# Reading a nanobody interface on a DUF2553 protein

A tyrosine on a strand of the target lies at the center of this site, with two of the binder's loops gathered around it and acidic residues nearby. The target is a DUF2553 family protein from Xylanibacillus composti, and the binder is a 123-residue nanobody. All structures and binding effects here come from computation, not from experiment.

Target sequence: MQIHIEQASMERTEDKRFVGKVYVRVEGHKQPYEIIVDSKNMKDWGYALYFQRDSGPEEEIDALDAYIDEHEDVFERIVQAAKDAYQEGKERD

Starting binder: QVKLEESGGGSVQAGGSLRLSCAASGHISDLSYMGWFRQVPGKEREGVARILIITGSTWYADSVRDRFTISQDNAKNTVYLQMNSLKLEDTAIYYCTLRPFYFRRSSSRDVVWGQGTQVTVSS

A model of the two together, with the target as the first chain:
């Protein structure tokens, strides 16, 4: 599965969680995705997967969900994009 | 299991305002979106507004941008849709929604829908 990271951002919430938004496109899939990642400590990460728009093919989003779950290197790449965006934001401020 | 309870619909003249409320009961992940879709009879449902609970980040359909405002009260698990400058084309059934996230092959995490509340805008 070929995953392209299109855009990433991360913010820290008032309760001090790190929350990233990562927009991805999968080659051969019909719709783009939004992946929310969160952590309290920048080490242990959870995620939520959505279509970027309102809907898309359910079999394709299920396949991406399974792929992320099974391939830690892909998940780490997604998280790193959000971390990089956070660091760039702090350096501008 | 989550239930959504909508209120605040009704009839109003064009240019007027209404405020919709949606209270969720049960456990809600804060990685969820809450928001509204609307449906004109004979047409497909369309997204109106949504808010990501954990950040308060919002999205609006172009047709309602700058007229509608979505907000939340996390202590009450409630989101609000303030609808200002209402137009005839805003007449629809408005459905509150909760979009849980996908993970771990949970196909039972379909969007939760409220029962719908009628909004009617007249001249």
């Amino acid at each position: 599965m070929q995953i392209h990271i299109e855009q990433a951002s991360m913010e820290r919430t008032e309760d001090k969680r790190f929350v990233g938004k990562v927009y991805v496109r999968v080659e051969g899939h019909k719709q783009p995705y939004e992946i929310i990642v969160d952590s309290k400590n920048m080490k242990d990460w959870g995620y939520a997967l959505y279509f970027q728009r309102d809907s898309g093919p359910e079999e394709e989003i299920d396949a991406l969900d399974a792929y992320i779950d099974e391939h830690e290197d892909v998940f780490e790449r997604i998280v790193q994009a959000a971390k990089d965006a956070y660091q760039e934001g702090k350096e501008r401020d | 299991q989550v239930k959504l309870e909508e209120s605040g619909g009704g009839s109003v003249q064009a240019g007027g305002s209404l405020r919709l409320s949606c209270a969720a009961s049960g456990h809600i992940s804060d990685l969820s979106y809450m928001g509204w879709f609307r449906q004109v009879p004979g047409k497909e449902r369309e997204g109106v507004a949504r808010i990501l609970i954990i950040t308060g980040s919002t999205w609006y359909a172009d047709s309602v941008r700058d007229r509608f405002t979505i907000s939340q009260d996390n202590a009450k698990n409630t989101v609000y849709l303030q609808m200002n400058s209402l137009k005839l084309e805003d007449t629809a059934i408005y459905y509150c929604t909760l979009r849980p996230f996908y993970f771990r092959r949970s196909s039972s995490r379909d969007v939760v829908w409220g029962q719908g509340t009628q909004v009617t805008v007249s001249s």

Numbering runs sequentially along each chain, not by an antibody scheme. The central tyrosine is target Y50, contacted by CDR1 and CDR3. CDR2 lies against target E11, V19 and K21, while CDR3 also reaches a helical region around target D65. Each mutant is compared with the baseline, the best design so far.

## L to M at position 52

This CDR2 mutation makes predicted affinity fall sharply. Binder L52 only grazes target K21 and I36, yet the methionine mutant has no reliable modelled pose. Leucine's branched shape may support the loop, but such light contacts do not explain the loss.

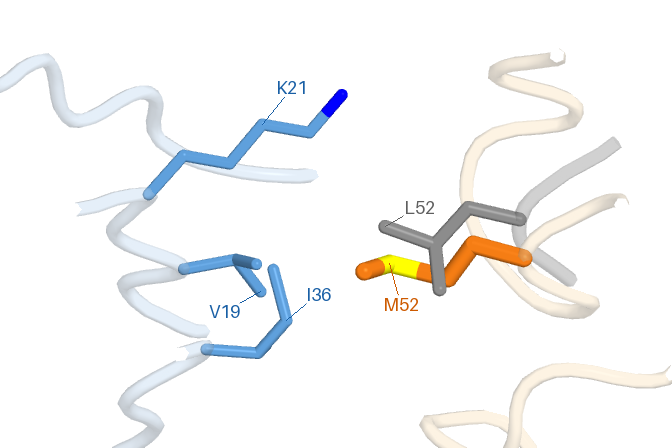
L to M at position 52 near target V19, K21 and I36, with the old side chain gray, the new one orange and target residues blue. Here and below, any dashes link polar atoms that lie close in one sampled model; the discussion ignores those that don't recur across predictions.

## R to Y at position 50, R to K at position 99, F to Y at position 101

The combined mutant is far inferior by the score. In the baseline, binder R50 forms a salt bridge with target D54, R99 rests on target Y50, and F101 covers target A48 and Y50. No dependable pose emerges for the mutant, and the blame cannot be assigned to one mutation.

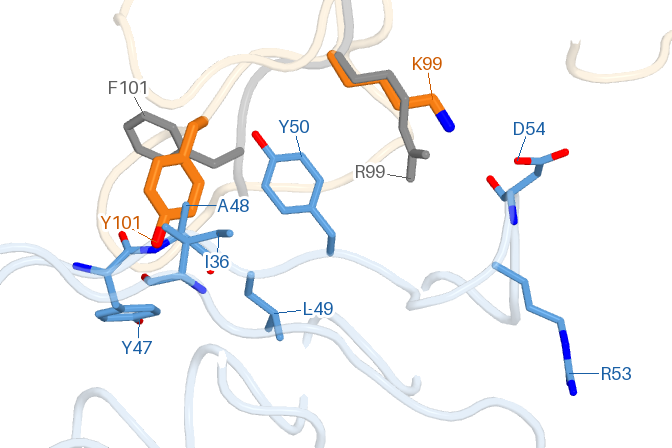
F to Y at position 101 and R to K at position 99, overlaid on the earlier pose, with target Y47 to Y50, R53 and D54.

## F to S at position 103

Predicted affinity rises with this CDR3 mutation, and S103 enters the baseline. Both side chains merely brush target Y47 and D65, so the contacts do not account for the gain. A small polar residue may suit the spot better than a largely unused hydrophobic ring.

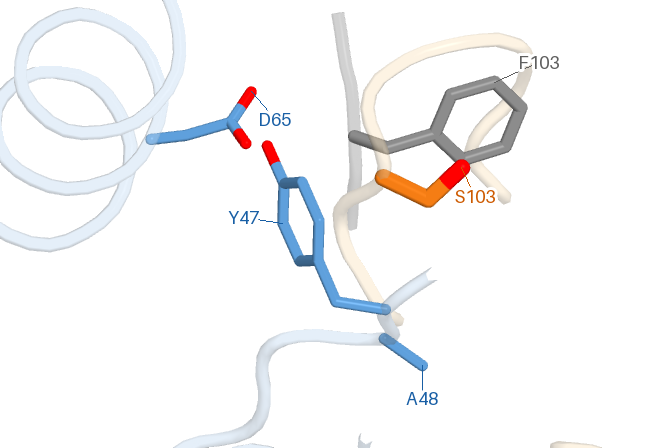
F to S at position 103 beside target Y47, A48 and D65.

## L to G at position 31, Y to E at position 33, R to L at position 104

Together these bring a steep fall in predicted affinity. Binder L31 normally lies against target D38 and A48, Y33 hydrogen-bonds to target K21 and E34, and R104 pairs with target D69. The mutant cannot be placed with confidence. It strips away packing and puts an acid near target E34, but these effects are not separated.

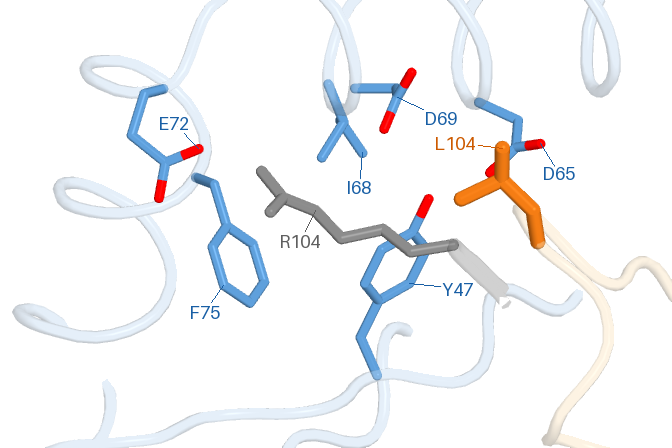
R to L at position 104, overlaid on the earlier pose, near target Y47, D65, D69, E72 and F75.

## Y to R at position 33

By the score, this CDR1 mutant is far inferior. Besides its hydrogen bonds, binder Y33 packs against target E34 and Y50, and the arginine version yields no trustworthy pose. Arginine could in principle pair with target E34, but it probably cannot replace a rigid ring with a polar tip, and it may repel target K21.

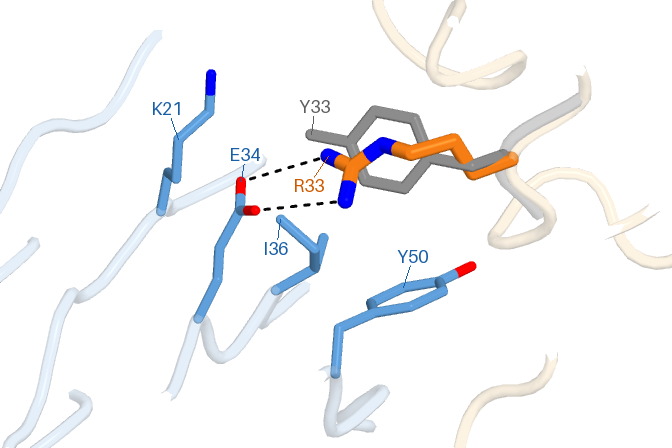
Y to R at position 33 among target K21, E34, I36 and Y50.

## F to G at position 101

Predicted affinity holds about level, so the baseline keeps F101. The ring's packing on target A48 and Y50 gives way to backbone hydrogen bonds from binder positions 99 to 101 to target Y50. Elsewhere, binder R50 loses its salt bridge and Y33 some hydrogen bonding. The gains and losses appear to cancel.

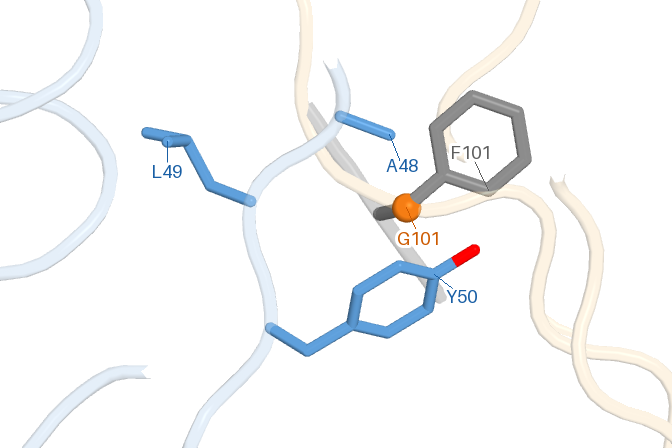
F to G at position 101 next to target A48, L49 and Y50.

## R to Q at position 99

This CDR3 mutation lowers predicted affinity. Binder R99 lies on target Y50 and hydrogen-bonds to the backbone of target F51 and R53. Glutamine hardly meets the tyrosine, and the salt bridge from binder R50 also goes. In this loop, the shorter side chain seems to lack the reach.

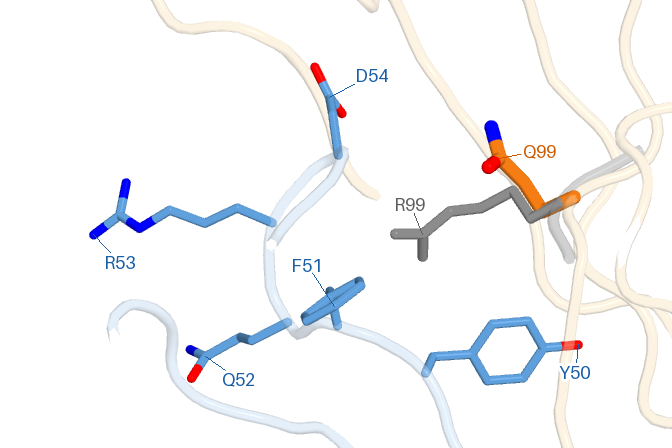
R to Q at position 99 with target Y50 through D54.

## T to V at position 55

The score is essentially unchanged by this CDR2 mutation, and it is not kept. Valine, similar in size and branching, packs on target E11 and V19 just as threonine does. The threonine hydroxyl therefore seems to contribute little.

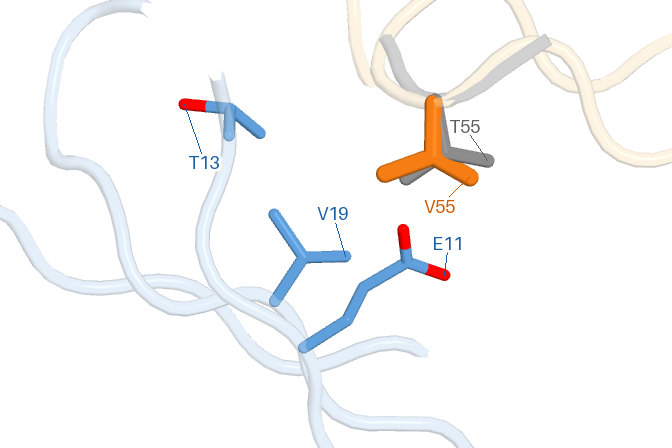
T to V at position 55 facing target E11, T13 and V19.

## T to L at position 55

Leucine here is superior by the score and joins the baseline. It keeps the packing on target E11 and V19 and extends it to K21. Glutamate and lysine have nonpolar stems, which a longer hydrophobic side chain can plausibly cover. Binder Y33 loses its hydrogen bond to target K21, as it also does with valine.

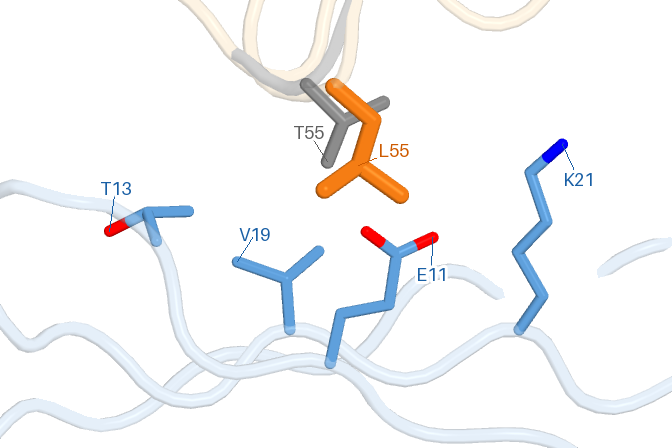
T to L at position 55 with target E11, T13, V19 and K21.

## L to E at position 55

Predicted affinity falls. Binder E55 still touches target V19, but it gives up the rest of leucine's packing and sits close to target E11. Repulsion between the acids likely adds to the cost.

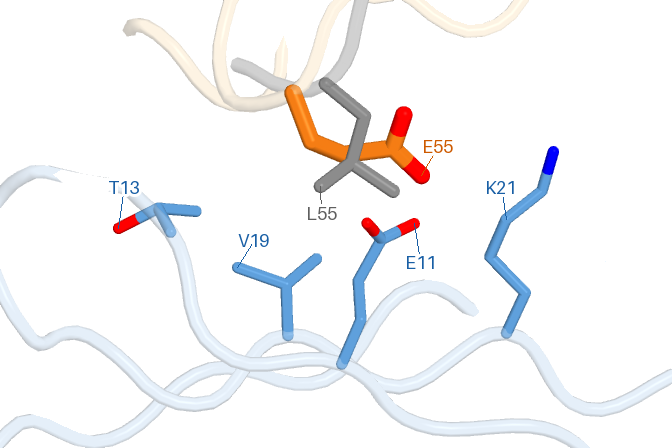
L to E at position 55 near target E11, T13, V19 and K21.

## F to G at position 101, with L55 present

The score stays about even, and F101 remains. Ring packing is again exchanged for backbone hydrogen bonds to target Y50, while binder R50 loses its salt bridge to target D54. The loop apparently has two comparable ways to engage the tyrosine.

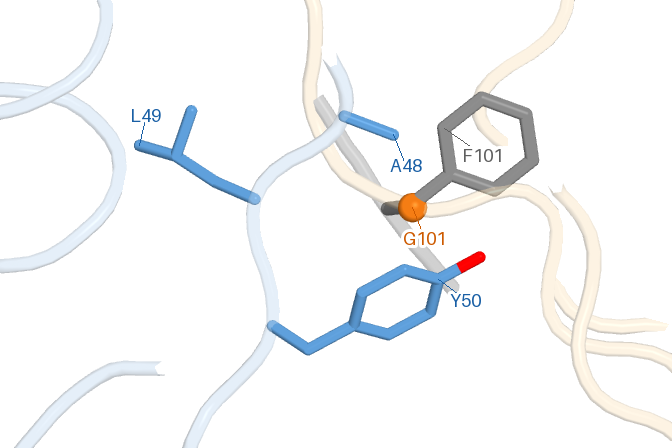
F to G at position 101 alongside target A48, L49 and Y50.

## S to W at position 57

A large drop in predicted affinity follows this CDR2 mutation. Binder S57 hydrogen-bonds to target K21, whereas tryptophan bonds to E11 and packs on E11, K21 and I36. Binder Y102 also loses a hydrogen bond to target D62. The added contacts do not explain the drop, though the bulky ring may strain the fit.

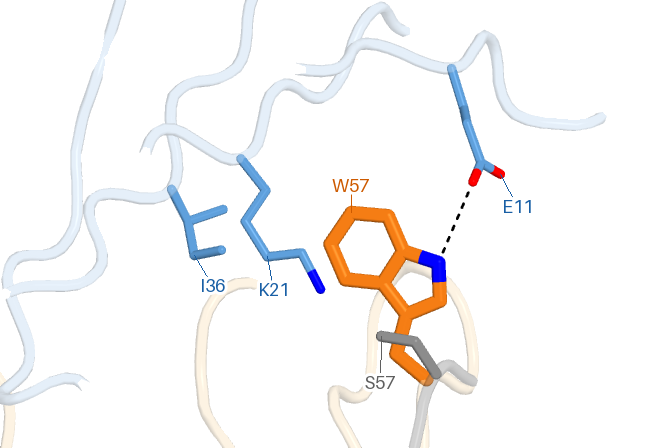
S to W at position 57 against target E11, K21 and I36.

## R to N at position 99

This mutant is inferior by the score. Binder N99 makes a backbone hydrogen bond to target Y50 but loses arginine's packing and its bonds to target F51 and R53. Binder R50 again parts from target D54. As with glutamine, shortening this side chain alone appears costly.

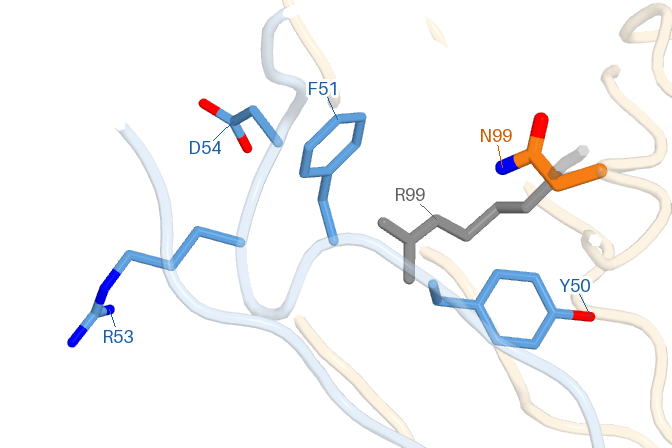
R to N at position 99 with target Y50, F51, R53 and D54.

## L to N at position 55

Asparagine reduces predicted affinity. It gains a hydrogen bond to target E11 but abandons the packing on E11, V19 and K21. Taken with threonine, valine and glutamate, this suggests that nonpolar coverage matters more here than polar bonding.

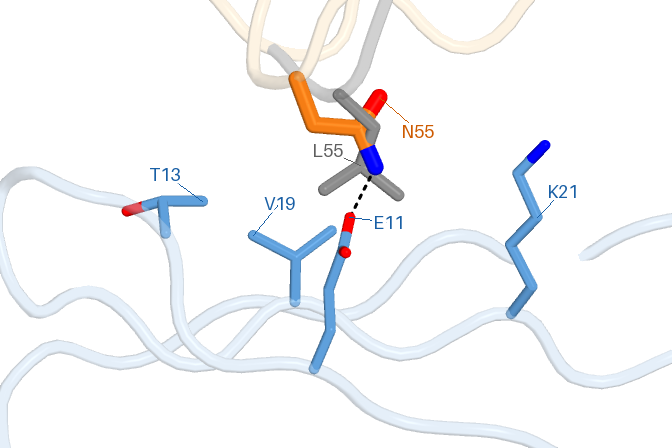
L to N at position 55 beside target E11, T13, V19 and K21.

## R to L at position 104

Made alone, this CDR3 mutation proves inferior by the score. In the current baseline, binder R104 lies along target Y47 and F75 and forms a salt bridge with E72. Leucine instead settles on target D65 and A66. Arginine probably suits the site because it offers both a long stem for the rings and a charge for the acid.

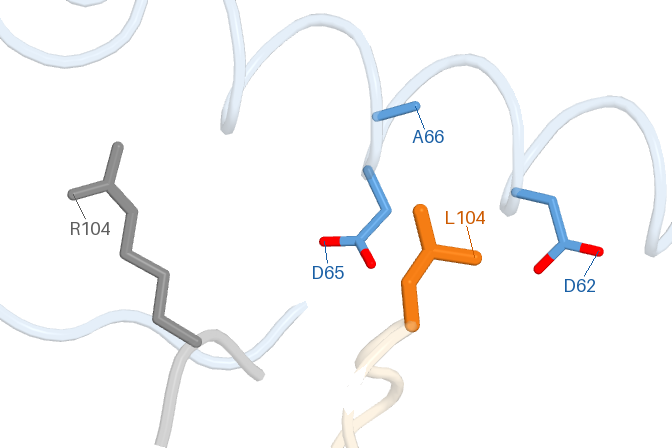
R to L at position 104, with the old binder overlaid on the new pose, near target D62, D65 and A66.

## L to T at position 55, P to N at position 100, F to G at position 101

Predicted affinity declines for this combination. Binder T55 no longer reaches target K21, N100 skims target Y50 as proline does, and G101 bonds to that tyrosine through its backbone. Binder R99 loses its packing there. Giving up leucine plausibly contributes, but the mutations' shares are unknown.

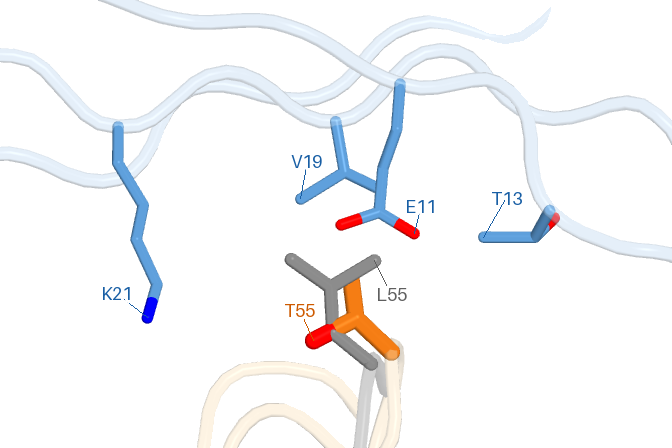
L to T at position 55 with target E11, T13, V19 and K21.

## R to Q at position 99, P to N at position 100, F to G at position 101

This combination raises predicted affinity and becomes the baseline. Binder Q99 and G101 trade side-chain packing for backbone hydrogen bonds to target Y50, while N100 remains peripheral. Binder R50 exchanges its salt bridge for bonding to the target backbone at F51, and W59 gains packing on target R53.

Alone, Q99 lowers predicted affinity and G101 leaves it level, while N100 is never tested singly. The gain therefore belongs to the set. Replacing proline and introducing glycine may free the loop to settle where arginine's reach is no longer needed.

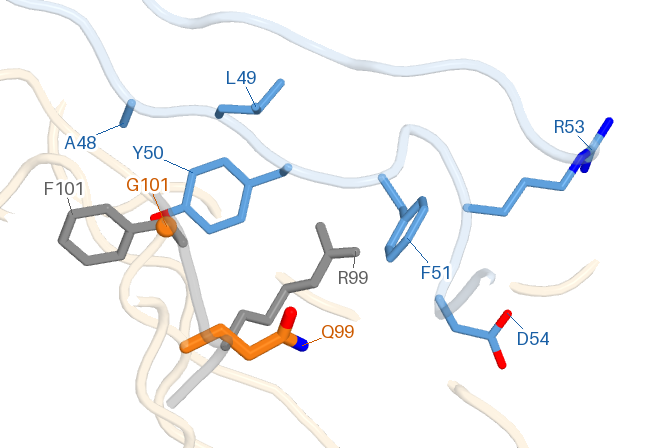
R to Q at position 99 and F to G at position 101 with target A48 to F51, R53 and D54.

## The resulting design

The best design overall carries L55, Q99, N100, G101 and S103. It is far superior to the start by the score, and its modelled interface is confident.

Final binder: QVKLEESGGGSVQAGGSLRLSCAASGHISDLSYMGWFRQVPGKEREGVARILIILGSTWYADSVRDRFTISQDNAKNTVYLQMNSLKLEDTAIYYCTLQNGYSRRSSSRDVVWGQGTQVTVSS

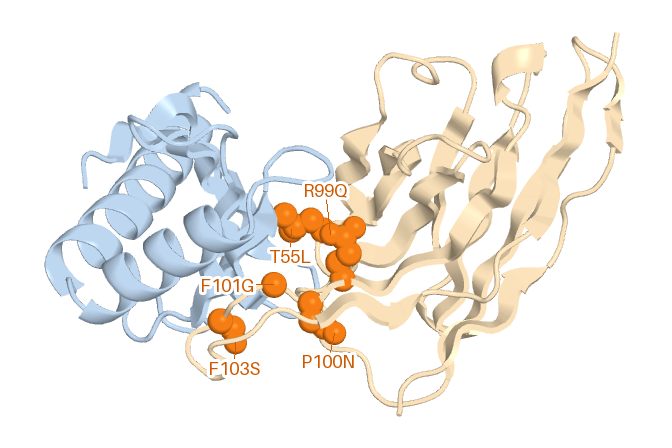
The whole final complex, with the target pale blue, the binder pale orange and the changed side chains as orange spheres.

## What the predictions favor

Around target Y50, the predictions favor an aromatic residue at binder position 33, supported by L31 and backbone hydrogen bonds from CDR3. The binder's Q99, N100 and G101 are best treated as a unit. Binder Y102 pairs with the target backbone at L49 and packs on I61, although it is never varied.

Over target E11, V19 and K21, binder position 55 does best with a hydrophobic side chain of leucine's reach. Nearby, the models prefer leucine at binder position 52 and a small hydrogen-bonding residue at 57. Toward the helices, they favor serine at binder position 103 and arginine at 104, which spans target Y47, F75 and E72.

The binder changes to avoid are arginine at 33, methionine at 52, glutamate or asparagine at 55, a bulky ring at 57, leucine at 104, and shortening R99 without remodelling its neighbors.